Q: The target is a STAS domain-containing protein from an unclassified Neptuniibacter: MMDANSVLAMPEELSIANVTEWQQKLGNYLNSVDSVVLDGAQLSRVDTAALQLLTAFCLKAQNLQKSVEWKNPSDSLVKTACQLGLEKTLSLKND

The starting binder is a nanobody: QVQLVESGGGLVQPGRSLRLSCAASGYTGSILLMAWYRQAPGKQRELVASILPGWPNDYADSVKGRFTISRDNGKNTVYLQMNSLKPEDTAVYYCNVNGPDYWGQGTQVTVSS

Predicted structure:
Amino acid sequence: MMDANSVLAMPEELSIANVTEWQQKLGNYLNSVDSVVLDGAQLSRVDTAALQLLTAFCLKAQNLQKSVEWKNPSDSLVKTACQLGLEKTLSLKND
Amino acid sequence: QVQLVESGGGLVQPGRSLRLSCAASGYTGSILLMAWYRQAPGKQRELVASILPGWPNDYADSVKGRFTISRDNGKNTVYLQMNSLKPEDTAVYYCNVNGPDYWGQGTQVTVSS
Repeated sequence: MMDANSVLAMPEELSIANVTEWQQKLGNYLNSVDSVVLDGAQLSRVDTAALQLLTAFCLKAQNLQKSVEWKNPSDSLVKTACQLGLEKTLSLKND
Repeated sequence: QVQLVESGGGLVQPGRSLRLSCAASGYTGSILLMAWYRQAPGKQRELVASILPGWPNDYADSVKGRFTISRDNGKNTVYLQMNSLKPEDTAVYYCNVNGPDYWGQGTQVTVSS
């Protein structure tokens, strides 16, 4: 079981090619921590499937009353989320 | 407009069962996490169960093994099968879609001997 404070390092690419694998990783991580911390330092390529996955994950975390925080979100992730109106949903908004 | 209509609540004796249903209409998004919450008098609203296709269902520890969440295939209807009901399950049960955005008006469940 992971430490309740562990950080999950996100991959360089999150896309249709690997969302099934990452759904399992994110689900396991969510069940093992009290609060979610995602390290986005390497995450530079996302597609629509990835954004849907991340949206579903953040909604599940919210239902479980587990906060979501990003460490080092990449400029491309933030820009894409903002362009699609998802910055609040993905916990990428500083308000 | 998203509308959520809960039904199936009532007064039952301990140990009995109830089945709640919630129909969601007007929702057009691609992500549909549906959930049941409950709020007992004097307590905060708490998650009971949630379902998102392709993901494992979530349950509060206090209801695991007794309650089962499910959804109608191809429809935006969610069910909560509540078995082995206890007085502490007494609450208003609310249907929810996608976190804080969409809530029903709630259905009362009372478990009393």

Where do they meet?

A: On a helical surface of the target. With each chain numbered sequentially, binder W55 in CDR2 lies against target Q23, L53, A56, F57 and K60, and binder D58 forms a salt bridge with that lysine. CDR1 reaches target Q52, CDR3 meets L59, and the framework touches N63. All the structures and binding outcomes here are computed predictions, not measurements.

Q: How does W55F with P56D and G99R look for binding?

A: Poor; predicted binding deteriorates. The mutations replace the central tryptophan, a CDR2 proline whose backbone hydrogen-bonds to target K60, and a CDR3 glycine grazing target Q62 and N63. The mutant has no reliable pose, so the starting sequence remains the working design.

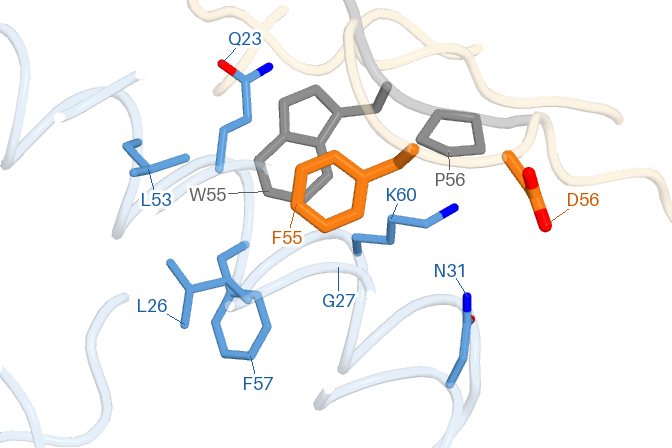
W55F and P56D near target Q23, F57 and K60, with old side chains gray, new ones orange and target residues blue. Dashes in these pictures mark polar contacts in a single prediction; some don't hold up in repeat predictions, and the text doesn't count them.

Q: Compare the I31V, L52K, N98G mutant with the working design: which is predicted to bind more tightly?

A: The working design, by far. Its I31 touches target Q52 and A56, its L52 touches A56 and K60, and its N98 touches L59. The new lysine might repel target K60, but the mutant's placement is uncertain.

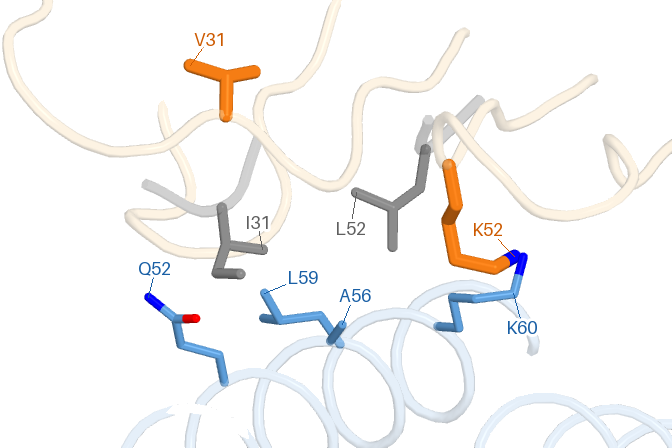
L52K and I31V overlaid on the earlier pose, near target Q52, A56 and K60.

Q: Does binding survive W55F, N96F and N98L intact?

A: No, it is predicted to weaken sharply. Besides the smaller ring at binder position 55, hydrophobic residues replace CDR3 asparagines beside target N63 and L59. The new contacts are unresolved, and no single mutation can be blamed.

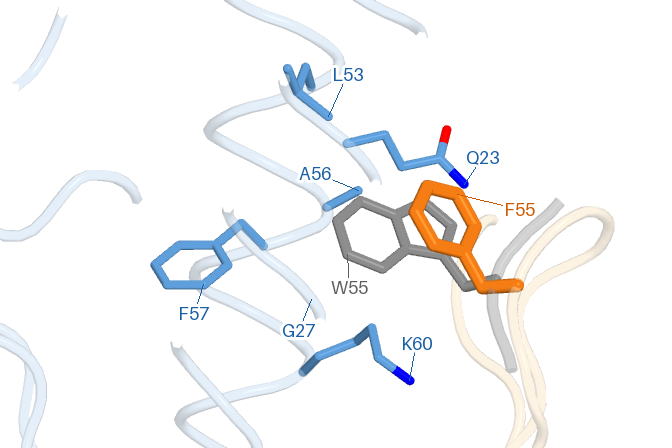
W55F overlaid on the earlier pose, near target L53, F57 and K60.

Q: What would you anticipate from just W55F and G99R?

A: A steep decline in predicted binding, again without a dependable pose. This pair fares badly even with binder P56 retained, though the lost tryptophan and the arginine near target Q62 remain inseparable as causes.

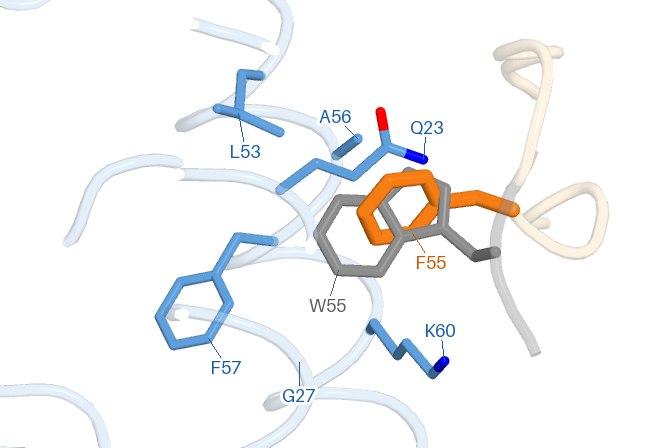
W55F beside target Q23, A56 and F57.

Q: Would G54F, W55F and P100E count as affinity-maturing?

A: Yes, predicted affinity rises, and this becomes the working design. Binder F54 keeps the glycine's backbone hydrogen bond to target Q23 and adds packing against Q23, Q52, L53 and A56. Binder F55 covers much of the tryptophan's patch, exchanging target Q23 for G27. In CDR3, P100 only brushes target Q62 and E100 makes no lasting contact, so the paired rings probably supply the gain. Target N63 also switches its hydrogen bond from binder Y37 to S50.

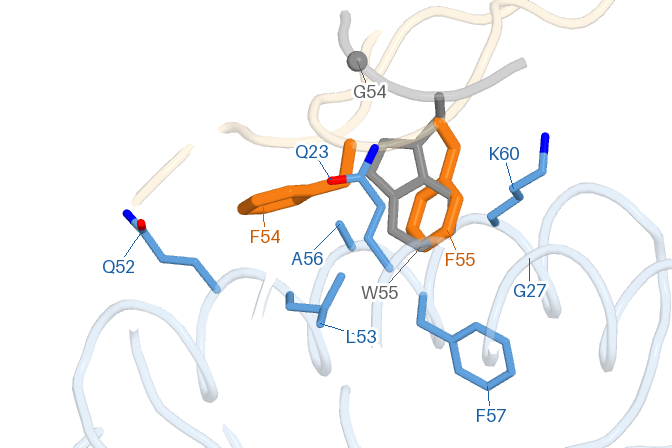
G54F and W55F among target Q23, Q52, L53 and F57.

Q: Does the P53S, F55W mutant enhance binding?

A: No, it greatly reduces predicted binding and leaves the pose uncertain. Binder P53 only skims target A56 but may shape CDR2, and tryptophan may be too bulky alongside binder F54.

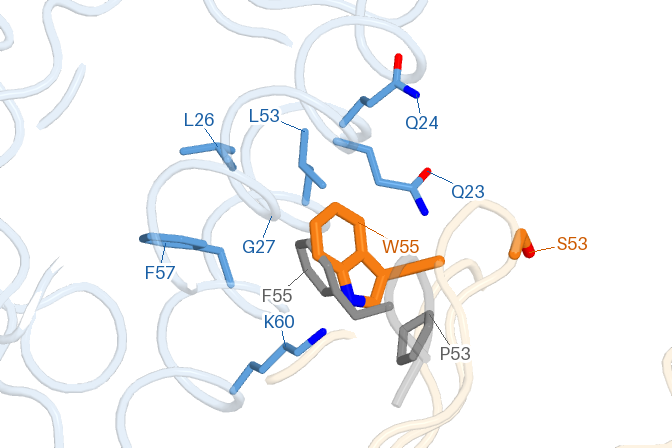
F55W and P53S near target Q23, L53 and F57.

Q: How do F55V and N98Y look?

A: Very poor; modeled binding deteriorates badly. Valine is probably too short to span target G27, L53 and F57 as the ring does, while tyrosine adds bulk near target L59. No trustworthy pose confirms either idea.

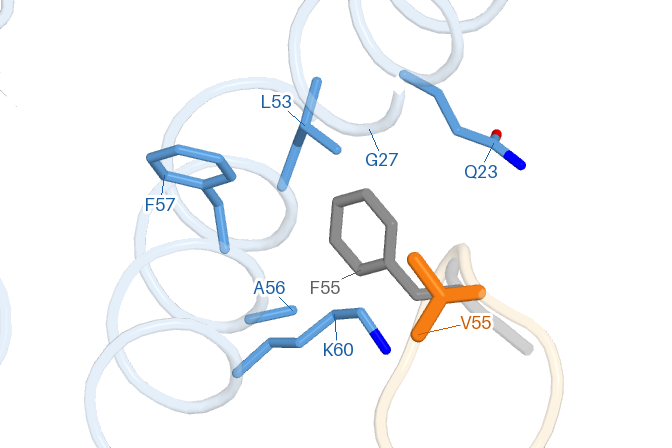
F55V overlaid on the earlier pose, near target G27, L53 and F57.

Q: Which is expected to bind more tightly, L33Y or the working design?

A: The working design, by a wide margin. Its L33, in CDR1, rests against target L59 and N63. Tyrosine keeps those contacts and adds a hydrogen bond to N63, so local contacts don't explain the drop. Its bulk may shift CDR2, since binder F54 loses target A56 and binder F55 loses G27, although other contacts appear.

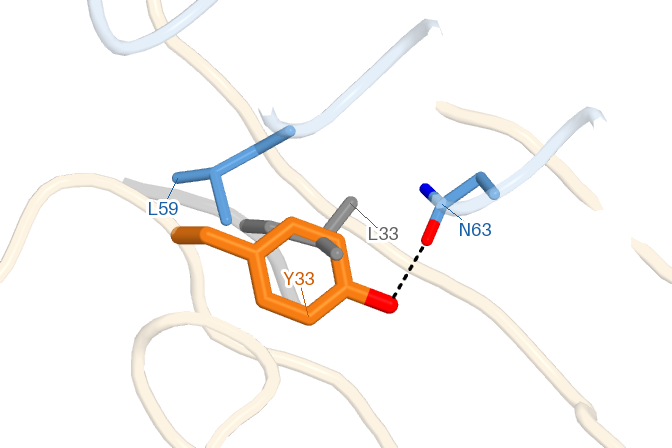
L33Y beside target L59 and N63.

Q: Does binding survive P53Y and F55M?

A: No, it weakens severely in the prediction, with no settled pose. A large ring replaces the proline near target A56, and a flexible chain replaces the ring against target F57. Either could spoil the fit of CDR2.

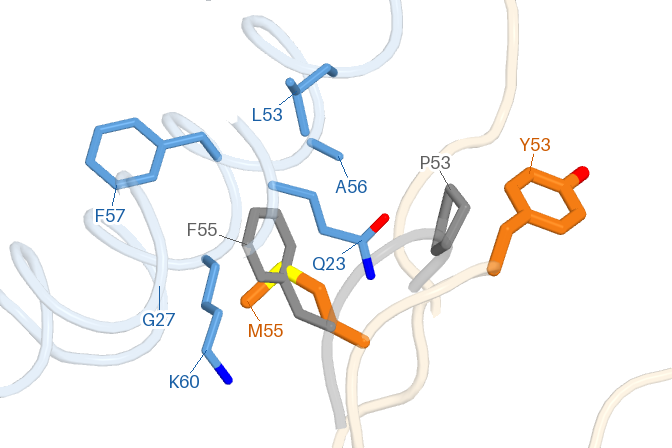
F55M and P53Y overlaid on the earlier pose, near target A56, F57 and K60.

Q: What would you expect from D58N?

A: A large predicted decline. Asparagine is about the size of aspartate but lacks the charge for a salt bridge with target K60. The mutant cannot be placed reliably, but this lone mutation suggests that the charge pair anchors CDR2.

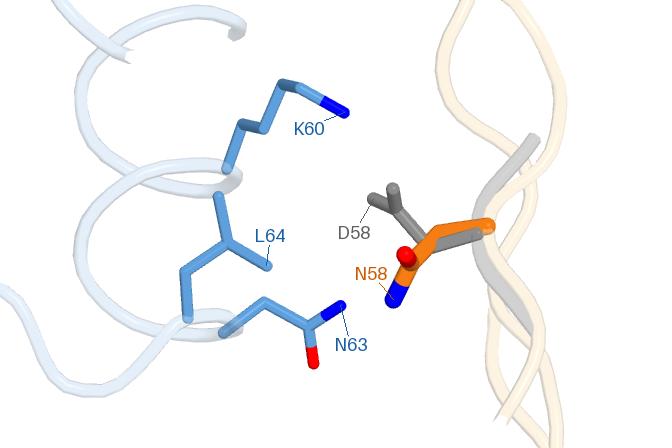
D58N overlaid on the earlier pose, near target K60, N63 and L64.

Q: Would L33Q be considered affinity-maturing?

A: Yes, computed affinity improves, and Q33 joins the working design. Like leucine it contacts target L59, but it trades packing against target N63 for a hydrogen bond. Binder D58 also gains a hydrogen bond to N63 and packing against K60. Since tyrosine bonds to N63 too, glutamine's advantage may be its slimmer, more flexible shape.

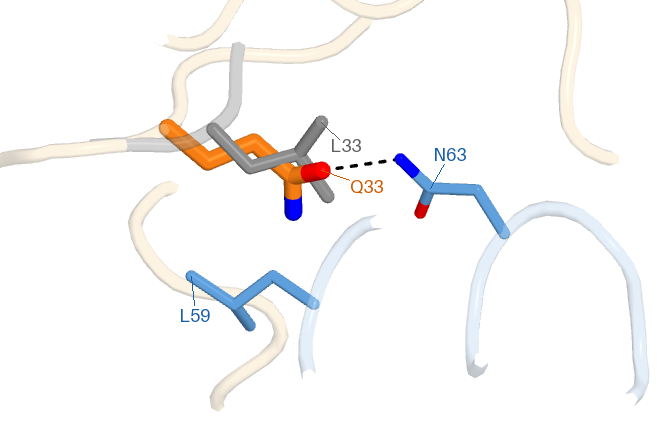
L33Q beside target L59 and N63.

Q: Do F54L, N98T and G99F enhance binding?

A: No, predicted binding falls a long way. The binder loses its ring against target Q23, Q52, L53 and A56, while CDR3 changes where it lightly touches target L59 and Q62. Without a credible pose, the cause stays open.

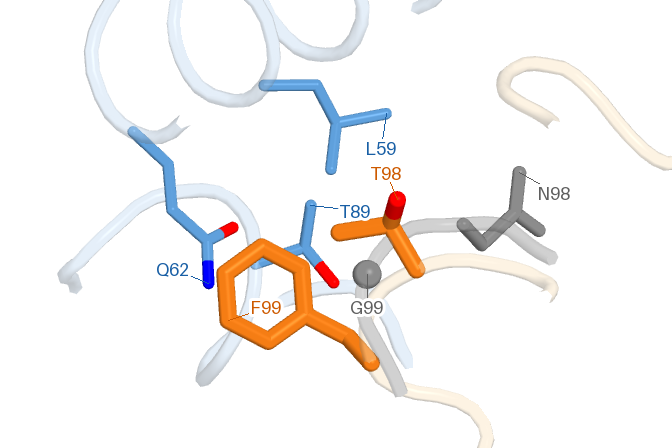
G99F and N98T overlaid on the earlier pose, near target L59, Q62 and T89.

Q: How does F54G alone look?

A: Poor; predicted binding drops steeply, and the pose is lost. Glycine could still offer a backbone hydrogen bond to target Q23, so the ring's packing seems to be what matters. That may also explain why the earlier W55F mutants retaining G54 fare badly.

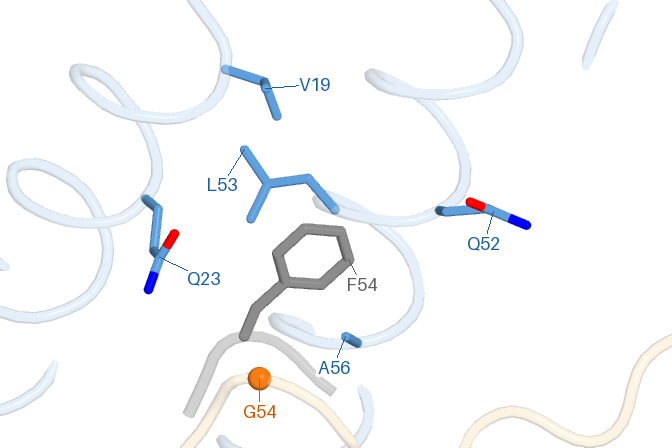
F54G overlaid on the earlier pose, near target Q23, Q52 and L53.

Q: Compare P53V plus G99R with the working design: which binds more tightly?

A: The mutant, according to the prediction, and both mutations are carried forward. Where glycine hardly reaches the target, R99 lies along target L59 and Q62 and hydrogen-bonds to Q62 and N63. Its long stem suits leucine, and its polar tip suits amides. Binder V53, like the proline, only skims target A56. Arginine is thus the likelier contributor, though it is never isolated and also appears in earlier losing mutants that lack F54.

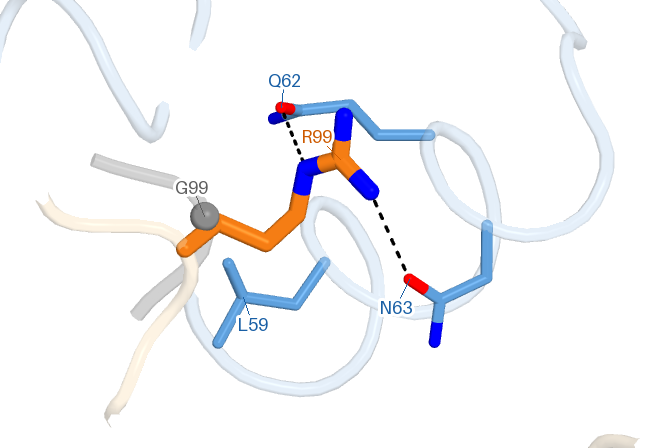
G99R beside target L59, Q62 and N63.

Q: Does binding come through F54L, N57G and R99Y intact?

A: No, modeled binding is far weaker, with no clear pose. The mutant gives up the ring against target L53 and the arginine bonded to target Q62 and N63. Binder N57 scarcely meets target K60, but glycine there might loosen CDR2.

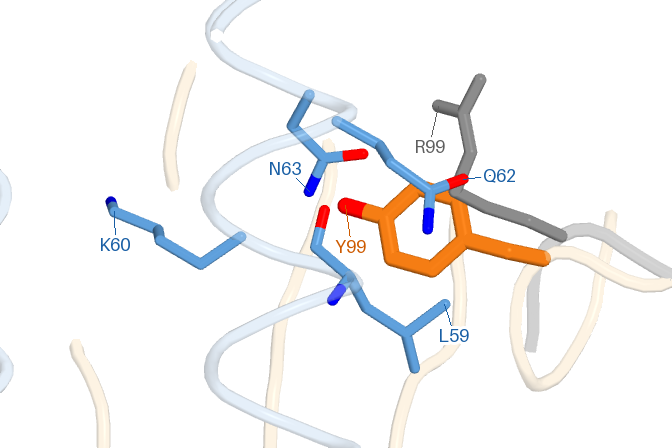
R99Y overlaid on the earlier pose, near target L59, Q62 and N63.

Q: What outcome would you anticipate for L32A with F55L?

A: A decline in predicted binding. In CDR1, L32 contacts target Q52 and T55, whereas alanine contacts T55 and A56. Binder L55 keeps target A56, F57 and K60 but misses G27 and L53, and binder D58 loses its hydrogen bond to target N63. Despite some new packing elsewhere, the smaller side chains seem to fill the site less well.

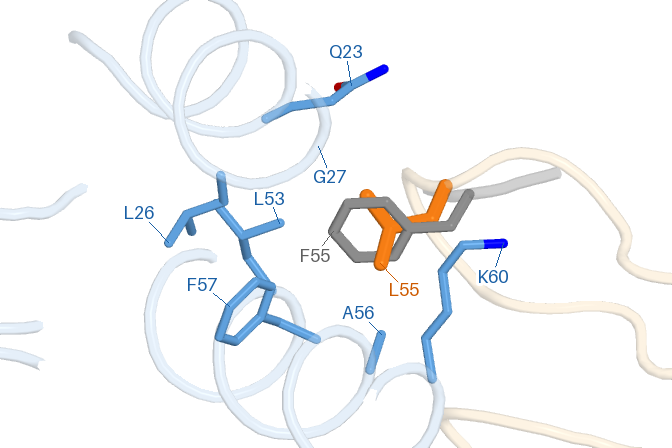
F55L among target G27, L53, A56 and F57.

Q: Would S50G with F55L mature affinity?

A: No, it heavily erodes predicted affinity. Leucine again misses target G27 and L53, and glycine removes the CDR2 serine's hydrogen bond to target N63. Binder S30 also loses target Q52, and binder Q33 loses L59, suggesting that the disturbance spreads to CDR1.

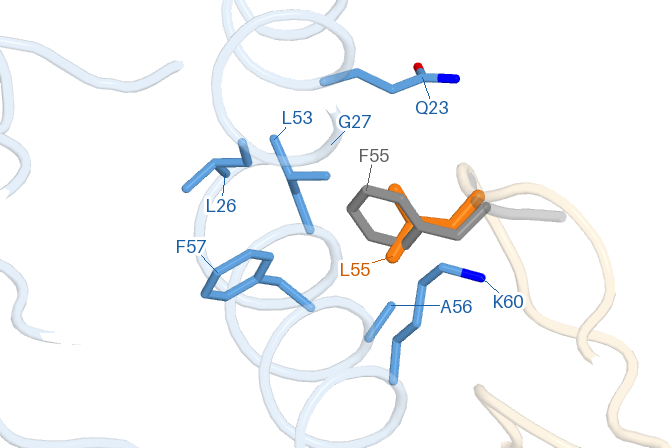
F55L near target L53, F57 and K60.

Q: Which design comes out best overall?

A: The one carrying L33Q, P53V, G54F, W55F, G99R and P100E. It has a confidently modeled interface and is predicted to bind far better than the start: QVQLVESGGGLVQPGRSLRLSCAASGYTGSILQMAWYRQAPGKQRELVASILVFFPNDYADSVKGRFTISRDNGKNTVYLQMNSLKPEDTAVYYCNVNREDYWGQGTQVTVSS

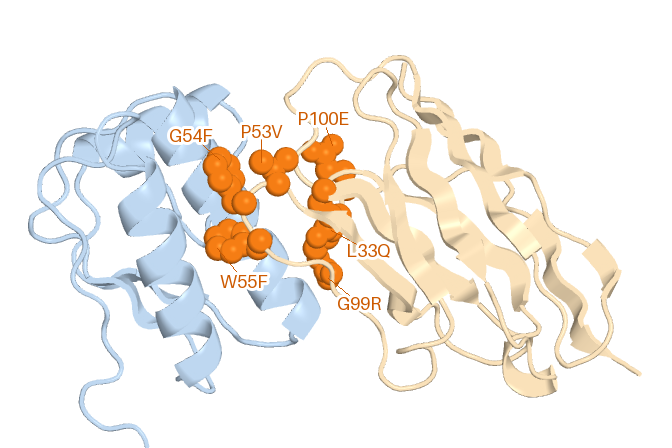
The final complex, with the target pale blue, the binder pale orange and side chains that differ from the start as orange spheres.

Q: What does this target want from a binder?

A: The predictions favor neighboring phenylalanines at binder positions 54 and 55, covering the patch around target L53, A56 and F57, and a negative charge at 58 to pair with target K60. Around target Q62 and N63 they favor hydrogen-bonding side chains: glutamine at binder position 33, serine at 50 and, with the rings in place, probably arginine at 99.

They most clearly disfavor stripping the side chain from binder position 54, neutralizing 58 or putting a bulky tyrosine at 33. Nonaromatic replacements for either phenylalanine also look best avoided, although the evidence for leucine, valine and methionine comes only from combined mutations.